A protein surface that mixes aromatic rings and prolines with hydroxyl, amide and charged groups poses a double problem: a binder must cover the nonpolar parts while compensating any polar group that it cuts off from water. The site considered here, on a bacterial DUF1801 domain-containing protein, is such a surface, built mostly from strands and loops. The binder is a 65-residue minibinder of two helices. All structures and outcomes below come from computation, and none has been measured experimentally.

The target sequence is: MANPKFETPEEYIKSFAKPVQDVLKKVRGAVKKAVPDAEEVISYNVPAFKTTGWILYYSAYTNHFSISCPPPFTIFDVFKEELSAYKTSKSAIQFPLDEPVPVKLITDIAKFRAKENLETEPKNKKIKKRAA

The starting design is: MRSAEEEFEAFLAAFEDAADALMDALARSPDSPEGEELYERVLGSVFVGRHELYLAWLARQEREQ

Backbone model:
């Protein structure tokens, strides 16, 4: 259980074959450029970015990599047209590994999530304080 | 005599510990389409479940004010 528990995103990335490592580094690069202040950590044993709230998670599989977005899942409506080319679930988007990494789309999603977190955080704090 | 917020945070911490353990176990899934699908589906369920628990707790707090 603890092994292969990943302690860092770098450990996670290195666990894959080199071509997949290159794909994941492009995903990392896109998010870091989009949200320079984001902290990158391991959560649920995969890499994730956060600021005041979670931005997104990324993970790799045999034939695709995925971007997983924690609640409130609004990106699936906001980016509906751009995401129509990909397989999606309630919380995740699958990107084929044999296609170019859609760096701009990933960048735009990360920027939207960061903005959404800032706009939601003040409202949630007010509600939470009043409820207490 | 914890506040409702402190009780929810303790529950959420326990939920996160269990989710981490589950995701660690699933990360050792066989190299198969079914194993990968299970992992992704369960990760998605963790996100949805965490959000629904938060919303239910918040709604309960508002009714009990």
């Amino acid at each position: 259980m603890a092994n292969p528990k990943f302690e860092t995103p770098e450990e996670y990335i290195k666990s894959f074959a080199k071509p997949v490592q290159d794909v994941l580094k492009k995903v990392r690069g896109a998010v870091k450029k989009a949200v320079p202040d984001a902290e990158e950590v391991i959560s649920y044993n995969v890499p994730a970015f956060k600021t005041t709230g979670w931005i997104l998670y990324y993970s790799a599989y045999t034939n695709h990599f995925s971007i997983s977005c924690p609640p409130p899942f609004t990106i699936f409506d906001v980016f509906k047209e751009e995401l129509s080319a990909y397989k999606t679930s309630k919380s995740a988007i699958q990107f084929p590994l044999d296609e170019p990494v859609p760096v701009k789309l990933i960048t735009d999603i990360a920027k939207f999530r960061a903005k959404e977190n800032l706009e939601t955080e003040p409202k949630n704090k007010k509600i939470k304080k009043r409820a207490a | 005599m914890r506040s409702a917020e402190e009780e929810f945070e303790a529950f959420l911490a326990a939920f996160e510990d269990a989710a981490d353990a589950l995701m660690d176990a699933l990360a050792r899934s066989p190299d198969s389409p079914e194993g990968e699908e299970l992992y992704e589906r369960v990760l998605g369920s963790v996100f949805v479940g965490r959000h629904e628990l938060y919303l239910a707790w918040l709604a309960r707090q508002e009714r009990e004010q």

In the starting model, binder residues E16, A19, M23, L43, V46 and F47 gather around the target's loop residue Y44. From the second helix, E36 and E40 form hydrogen bonds near target Y61, while V48 and H51 meet the loop carrying target P71 and F73.

The first step combines A19L, E40M, R50M and L58M, and the variant ranks lower than the start. It cannot be placed reliably on the target, so its contacts are unknown. Methionine cannot reproduce the hydrogen bonds from binder E40 to target H64, S66 and Q94, or from binder R50 to target Y44, and either loss may contribute.

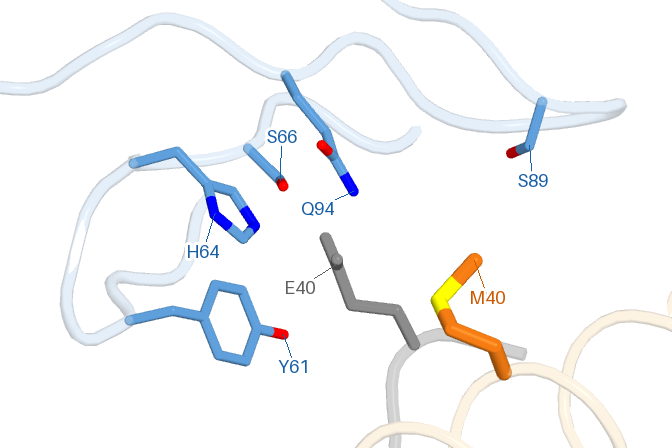
E40M is laid onto the earlier pose near target H64, S66 and Q94, with the old side chain gray, the new one orange and target residues blue. Dashes in these pictures mark polar contacts in a single prediction; the text goes by what most predictions agree on, which may be fewer bonds.

Pairing E40L with L43I gives a poorer predicted binder than the start, again without a dependable pose. Leucine removes the hydrogen-bonding carboxylate, while isoleucine moves the branch point of a side chain that rested against target Y44. The two effects cannot be separated.

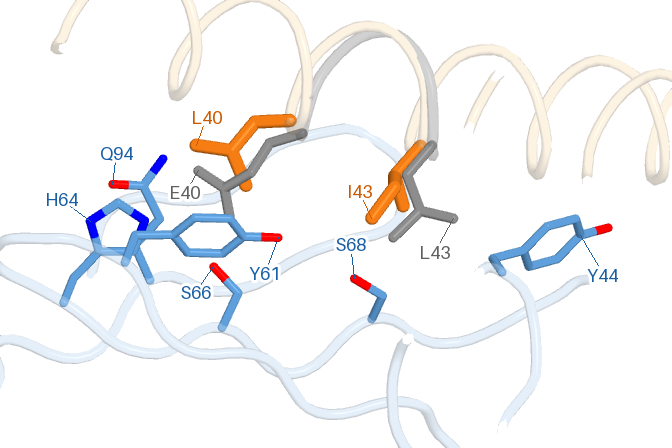
E40L and L43I are shown with target Y44, H64, S66 and Q94.

With D24H and L43Y, the design ranks below the start, and its placement is uncertain. Binder D24 had formed a salt bridge with target K5, which a mostly neutral histidine would not sustain. Tyrosine may also be too bulky for the space that binder L43 fills beside target Y44.

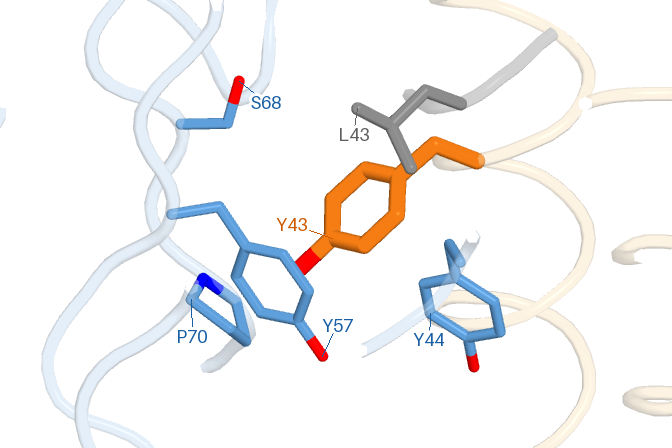
L43Y is overlaid on the earlier pose among target Y44, Y57, S68 and P70.

The replacements E5Q, V46I, R50H and Q65M leave the ranking about level and are not kept. Binder I46 touches target Y44 as valine did, but H50 loses the arginine's hydrogen bond to it, and positions 5 and 65 make no lasting contact. As the pose shifts, binder E16 also loses its hydrogen bond to Y44, while binder D20 and R28 settle against target Y44 and F6, respectively. Gains and losses may cancel.

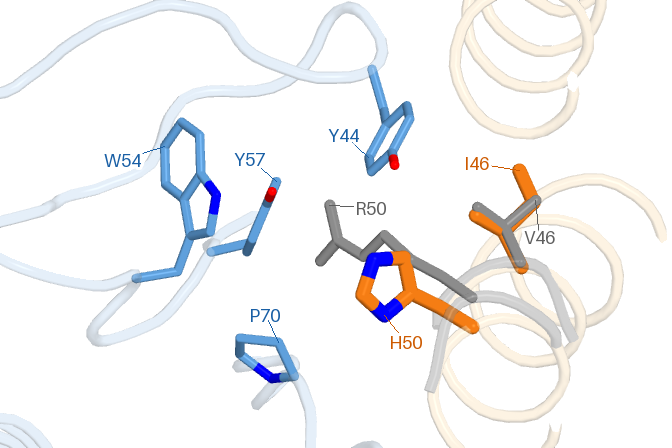
R50H and V46I appear beside target Y44, W54, Y57 and P70.

M23L together with L43F makes a poorer predicted binder than the start, with no trustworthy pose. Both original side chains lie against target Y44. Since both replacements remain nonpolar, the result suggests that shape matters around this ring as well as hydrophobicity.

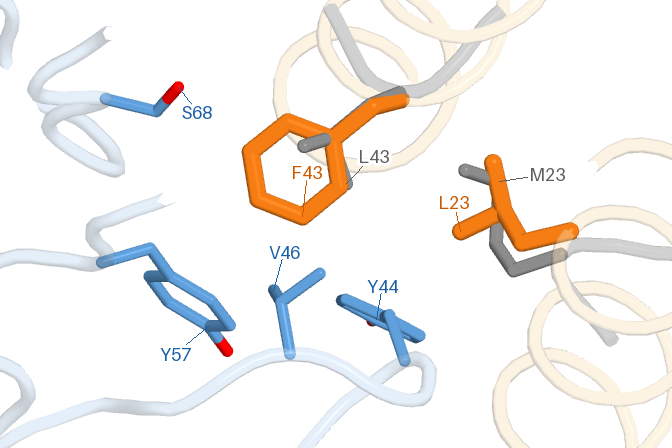
L43F and M23L are laid onto the earlier pose near target Y44, V46 and Y57.

The next step, E5D with E40M, ranks lower than the start and leaves the pose unresolved. E5D is a conservative change at a position without a stable target contact, so the likelier cause is the loss of the hydrogen bonds that binder E40 makes to the target's strands.

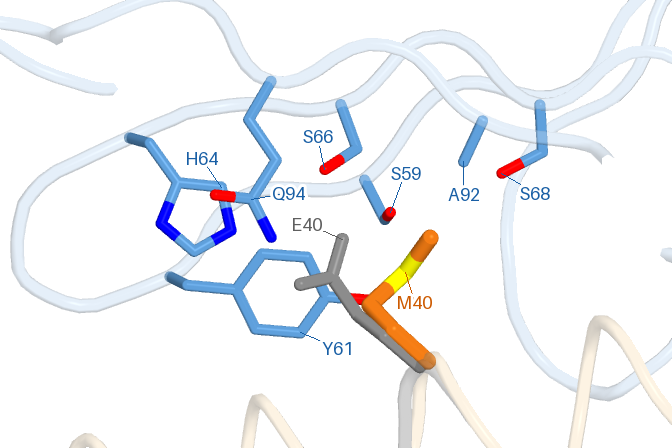
E40M is superimposed on the earlier pose beside target Y61, H64, S66 and Q94.

Combining E5F and F47L yields a better predicted binder, which becomes the best design so far. Binder L47 keeps the phenylalanine's contacts with target Y44, Y57 and P70, and exchanges F73 and S91 for S68. In the shifted pose, binder V48 reaches target P71, and binder R50 lies against target W54 and hydrogen-bonds to Y57. Binder F5 has no persistent contact here, so the smaller leucine may be what lets the helix reseat, although its effect is not isolated.

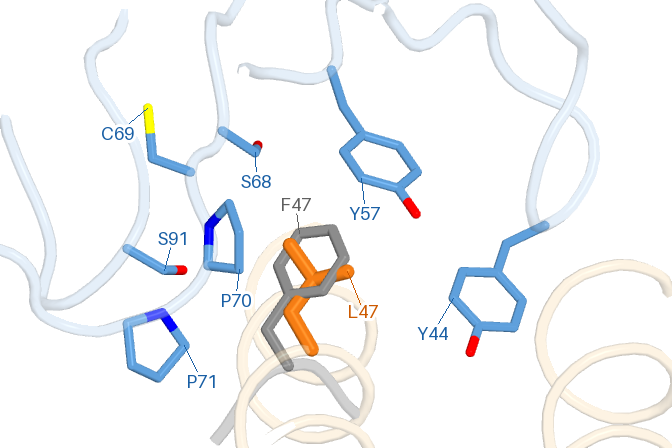
F47L is shown among target Y44, Y57, S68, P70 and S91.

Adding E16D, D24V, E36D and Y39L ranks higher than that design, and all four are carried forward. The shorter acids preserve their hydrogen bonds, D16 to target Y44 and D36 to target T62. Binder V24 gives up the salt bridge but lies against target K5 and N45, while L39 keeps target Y61 and loses V46. The pose moves again: binder D20 gains a hydrogen bond to the backbone of target Y44, and R28 and E40 gain packing, whereas L47 and V48 lose some. Smaller side chains may allow a closer fit, but no single replacement can be credited.

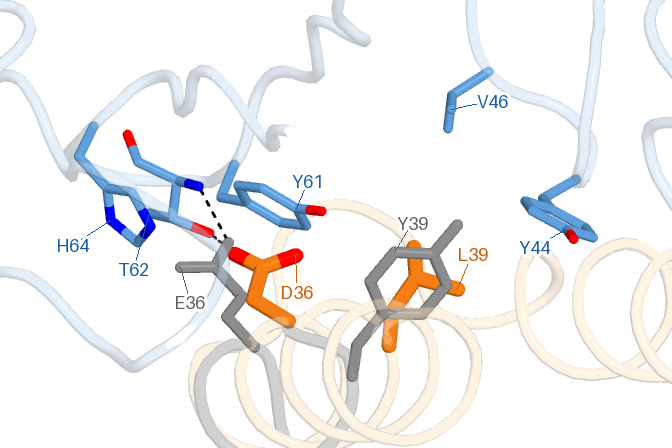
E36D and Y39L are drawn with target V46, Y61 and T62.

E9L and E52Y produce a poorer predicted binder than the best design so far. Neither glutamate had a stable target contact, whereas L9 now meets target I127 and Y52 grazes target K90. Binder L47 also regains target Y44, so the contacts do not explain the decline.

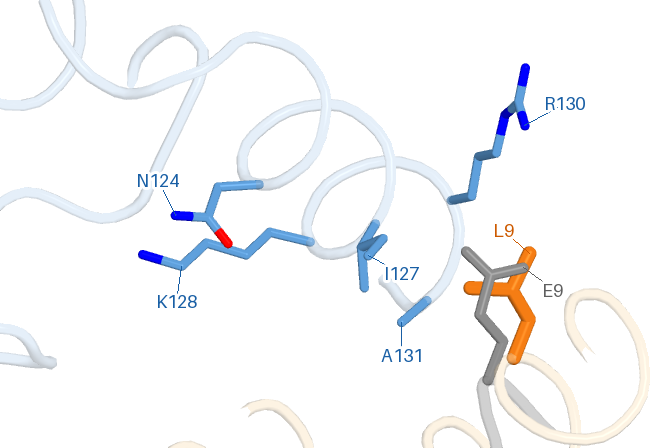
E9L is shown near target N124, I127 and R130.

With A27R and V46I, the design ranks higher and becomes the best design so far. Binder A27 touched only target P4, while arginine also reaches F6, and its long chain and flat guanidinium group are well suited to lying against rings. Binder I46 stays on target Y44, and R28 loses target N3. Because V46I earlier belonged to a neutral combination, the arginine is the more plausible contributor.

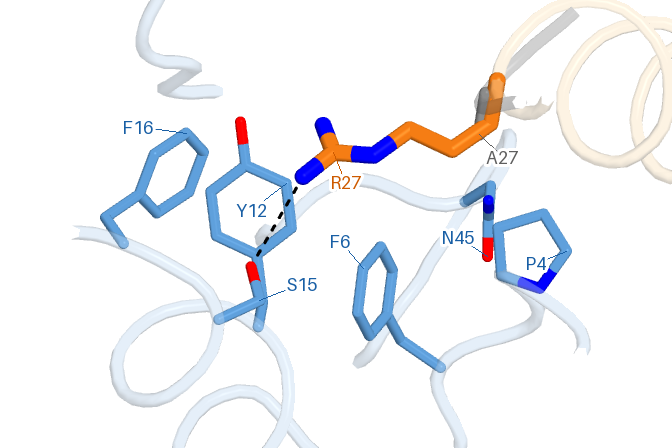
A27R appears with target P4, F6, Y12 and N45.

The set V24M, R27L, P33D and H51Y ranks far lower. Although the pose shifts, binder M24 retains target K5 and N45, Y51 retains target P71, P72 and F73, and D33 only brushes target N63. The clearest loss is at binder position 27, where leucine no longer covers target P4 and F6, which suggests that the arginine's reach matters.

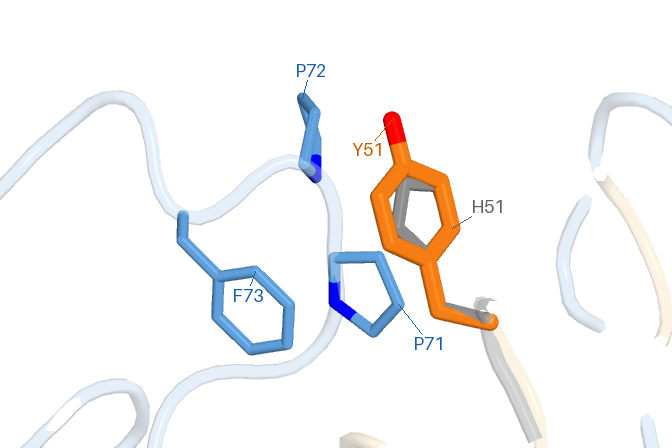
H51Y is shown against target P71, P72 and F73.

Introducing F5Y and D16S gives a much poorer predicted binder. In the best design so far, binder F5 has come to rest on target I127, and D16 both touches target Y44 and hydrogen-bonds to it. In the altered pose, Y5 has no stable contact and S16 scarcely reaches Y44. Serine may be too short for a bond that both aspartate and glutamate can make, though the lost ring contact may also count.

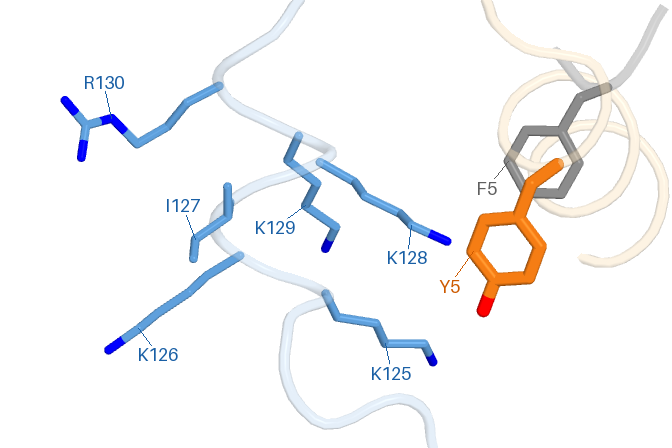
F5Y is drawn beside the target segment from K125 to R130.

A step comprising E9K, D16L, D36Q and V48A ranks far below the best design so far, and no reliable pose emerges. It removes the carboxylates that bonded to target Y44 and T62, shortens the side chain touching target K90, and reverses a charge outside the stable interface. Any of these could contribute.

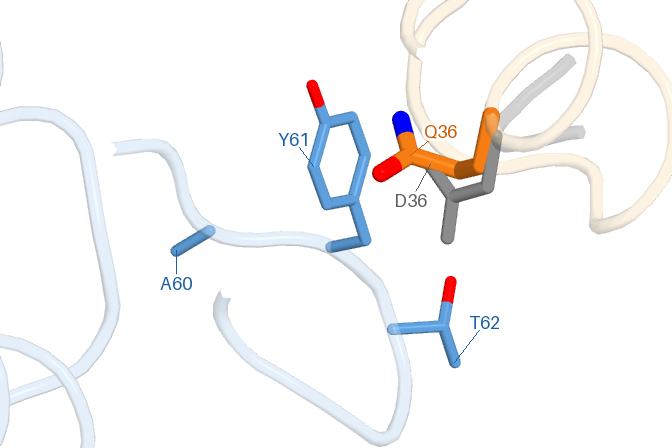
D36Q is shown with target A60, Y61 and T62.

The variant carrying E6W, D20Y, V48R and H51W is a far poorer predicted binder. Binder Y20 spreads over target K5, I42, Y44 and N45 but forfeits the hydrogen bond to the Y44 backbone. Binder R48 trades target K90 for F73, W51 keeps only P71 of the histidine's partners, and W6 makes no lasting contact. Binder E40 and L47 also lose some packing. The added bulk apparently fails to repay the interactions it displaces.

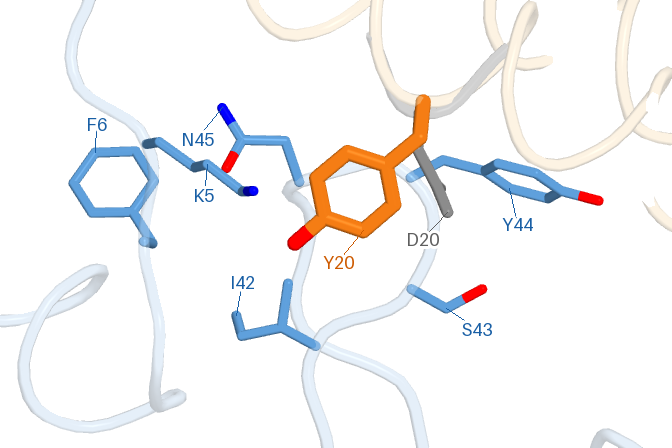
D20Y appears among target K5, I42, Y44 and N45.

E40R with L43K ranks much lower than the best design so far. Binder R40 still lies against target Y61 and Q94, but the hydrogen bonds to H64, S66 and Q94 are gone. Binder K43 leaves target Y44 for target V46 and a hydrogen bond to S68. Together with the methionine and leucine variants, this suggests that position 40 needs a strong hydrogen-bond acceptor, which arginine is not.

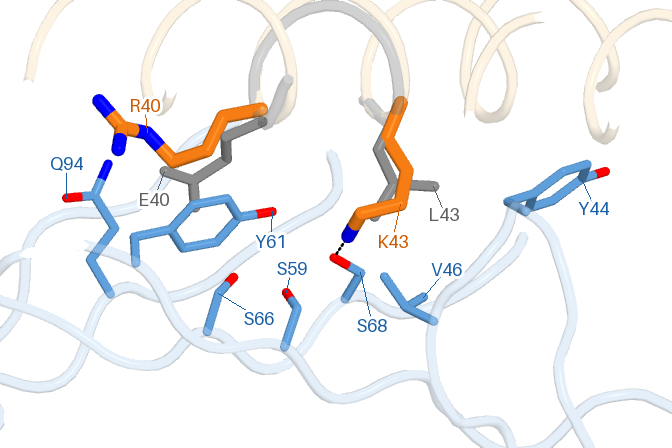
E40R and L43K are drawn with target Y44, Y61, S66, S68 and Q94.

H51Y and Q61M give a comparable predicted binder and are not retained. Tyrosine covers target P71, P72 and F73 just as histidine does, and binder position 61 has no stable target contact before or after.

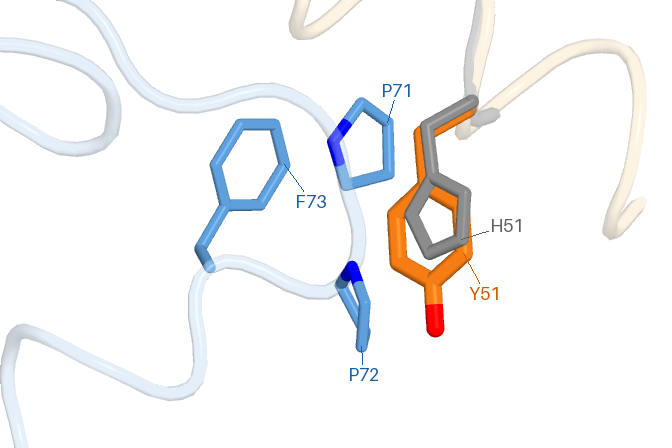
H51Y is viewed beside the target loop of P71, P72 and F73.

When H51Y is paired with G44T, the ranking is essentially unchanged, and neither is kept. Binder Y51 again preserves the loop contacts. Where glycine only grazed target S91, T44 hydrogen-bonds to S89 and S91, perhaps merely repaying the cost of taking these hydroxyl groups out of water.

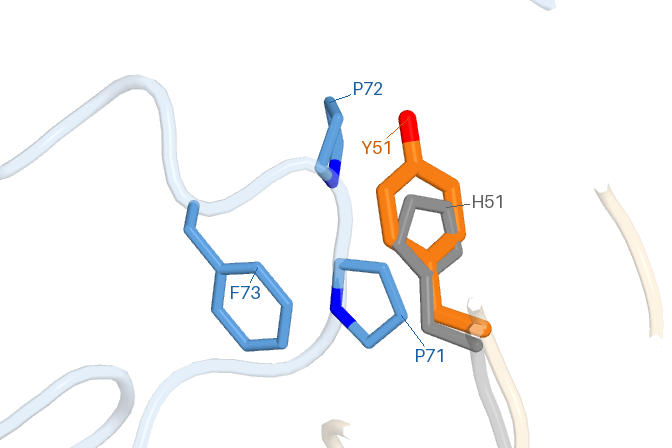
H51Y is displayed next to target P71, P72 and F73.

The best design overall carries E5F, E16D, D24V, A27R, E36D, Y39L, V46I and F47L. It is a far better predicted binder than the start, and its interface is modelled with confidence.

Its sequence is: MRSAFEEFEAFLAAFDDAADALMVALRRSPDSPEGDELLERVLGSILVGRHELYLAWLARQEREQ

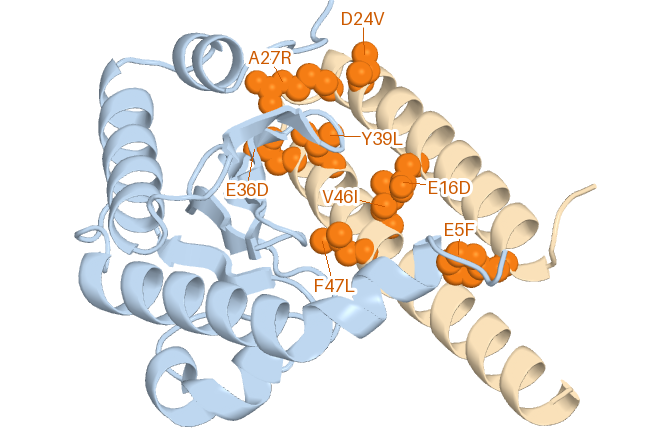
The whole final complex shows the target in pale blue and the binder in pale orange, with side chains that differ from the start as orange spheres.

Against this target, the predictions favor compact nonpolar packing flanked by well-placed carboxylates. Target Y44 is enclosed by binder A19, M23, L43 and I46, with acids at positions 16 and 20 supplying hydrogen bonds. Binder position 40 is best served by glutamate, facing target H64, S66 and Q94, and position 36 by an acid bonded to target T62. Further out, the favored design places leucine at 47 against target Y57 and F73, arginine at 27 on target P4 and F6, valines at 24 and 48 along target lysines, and phenylalanine at 5 on target I127. Histidine and tyrosine appear to serve equally at position 51. Because the replacements come in groups, these preferences remain inferences, but the predictions argue against removing the carboxylates at 16, 20, 36 and 40, reshaping or charging L43, and adding bulk at the expense of existing hydrogen bonds.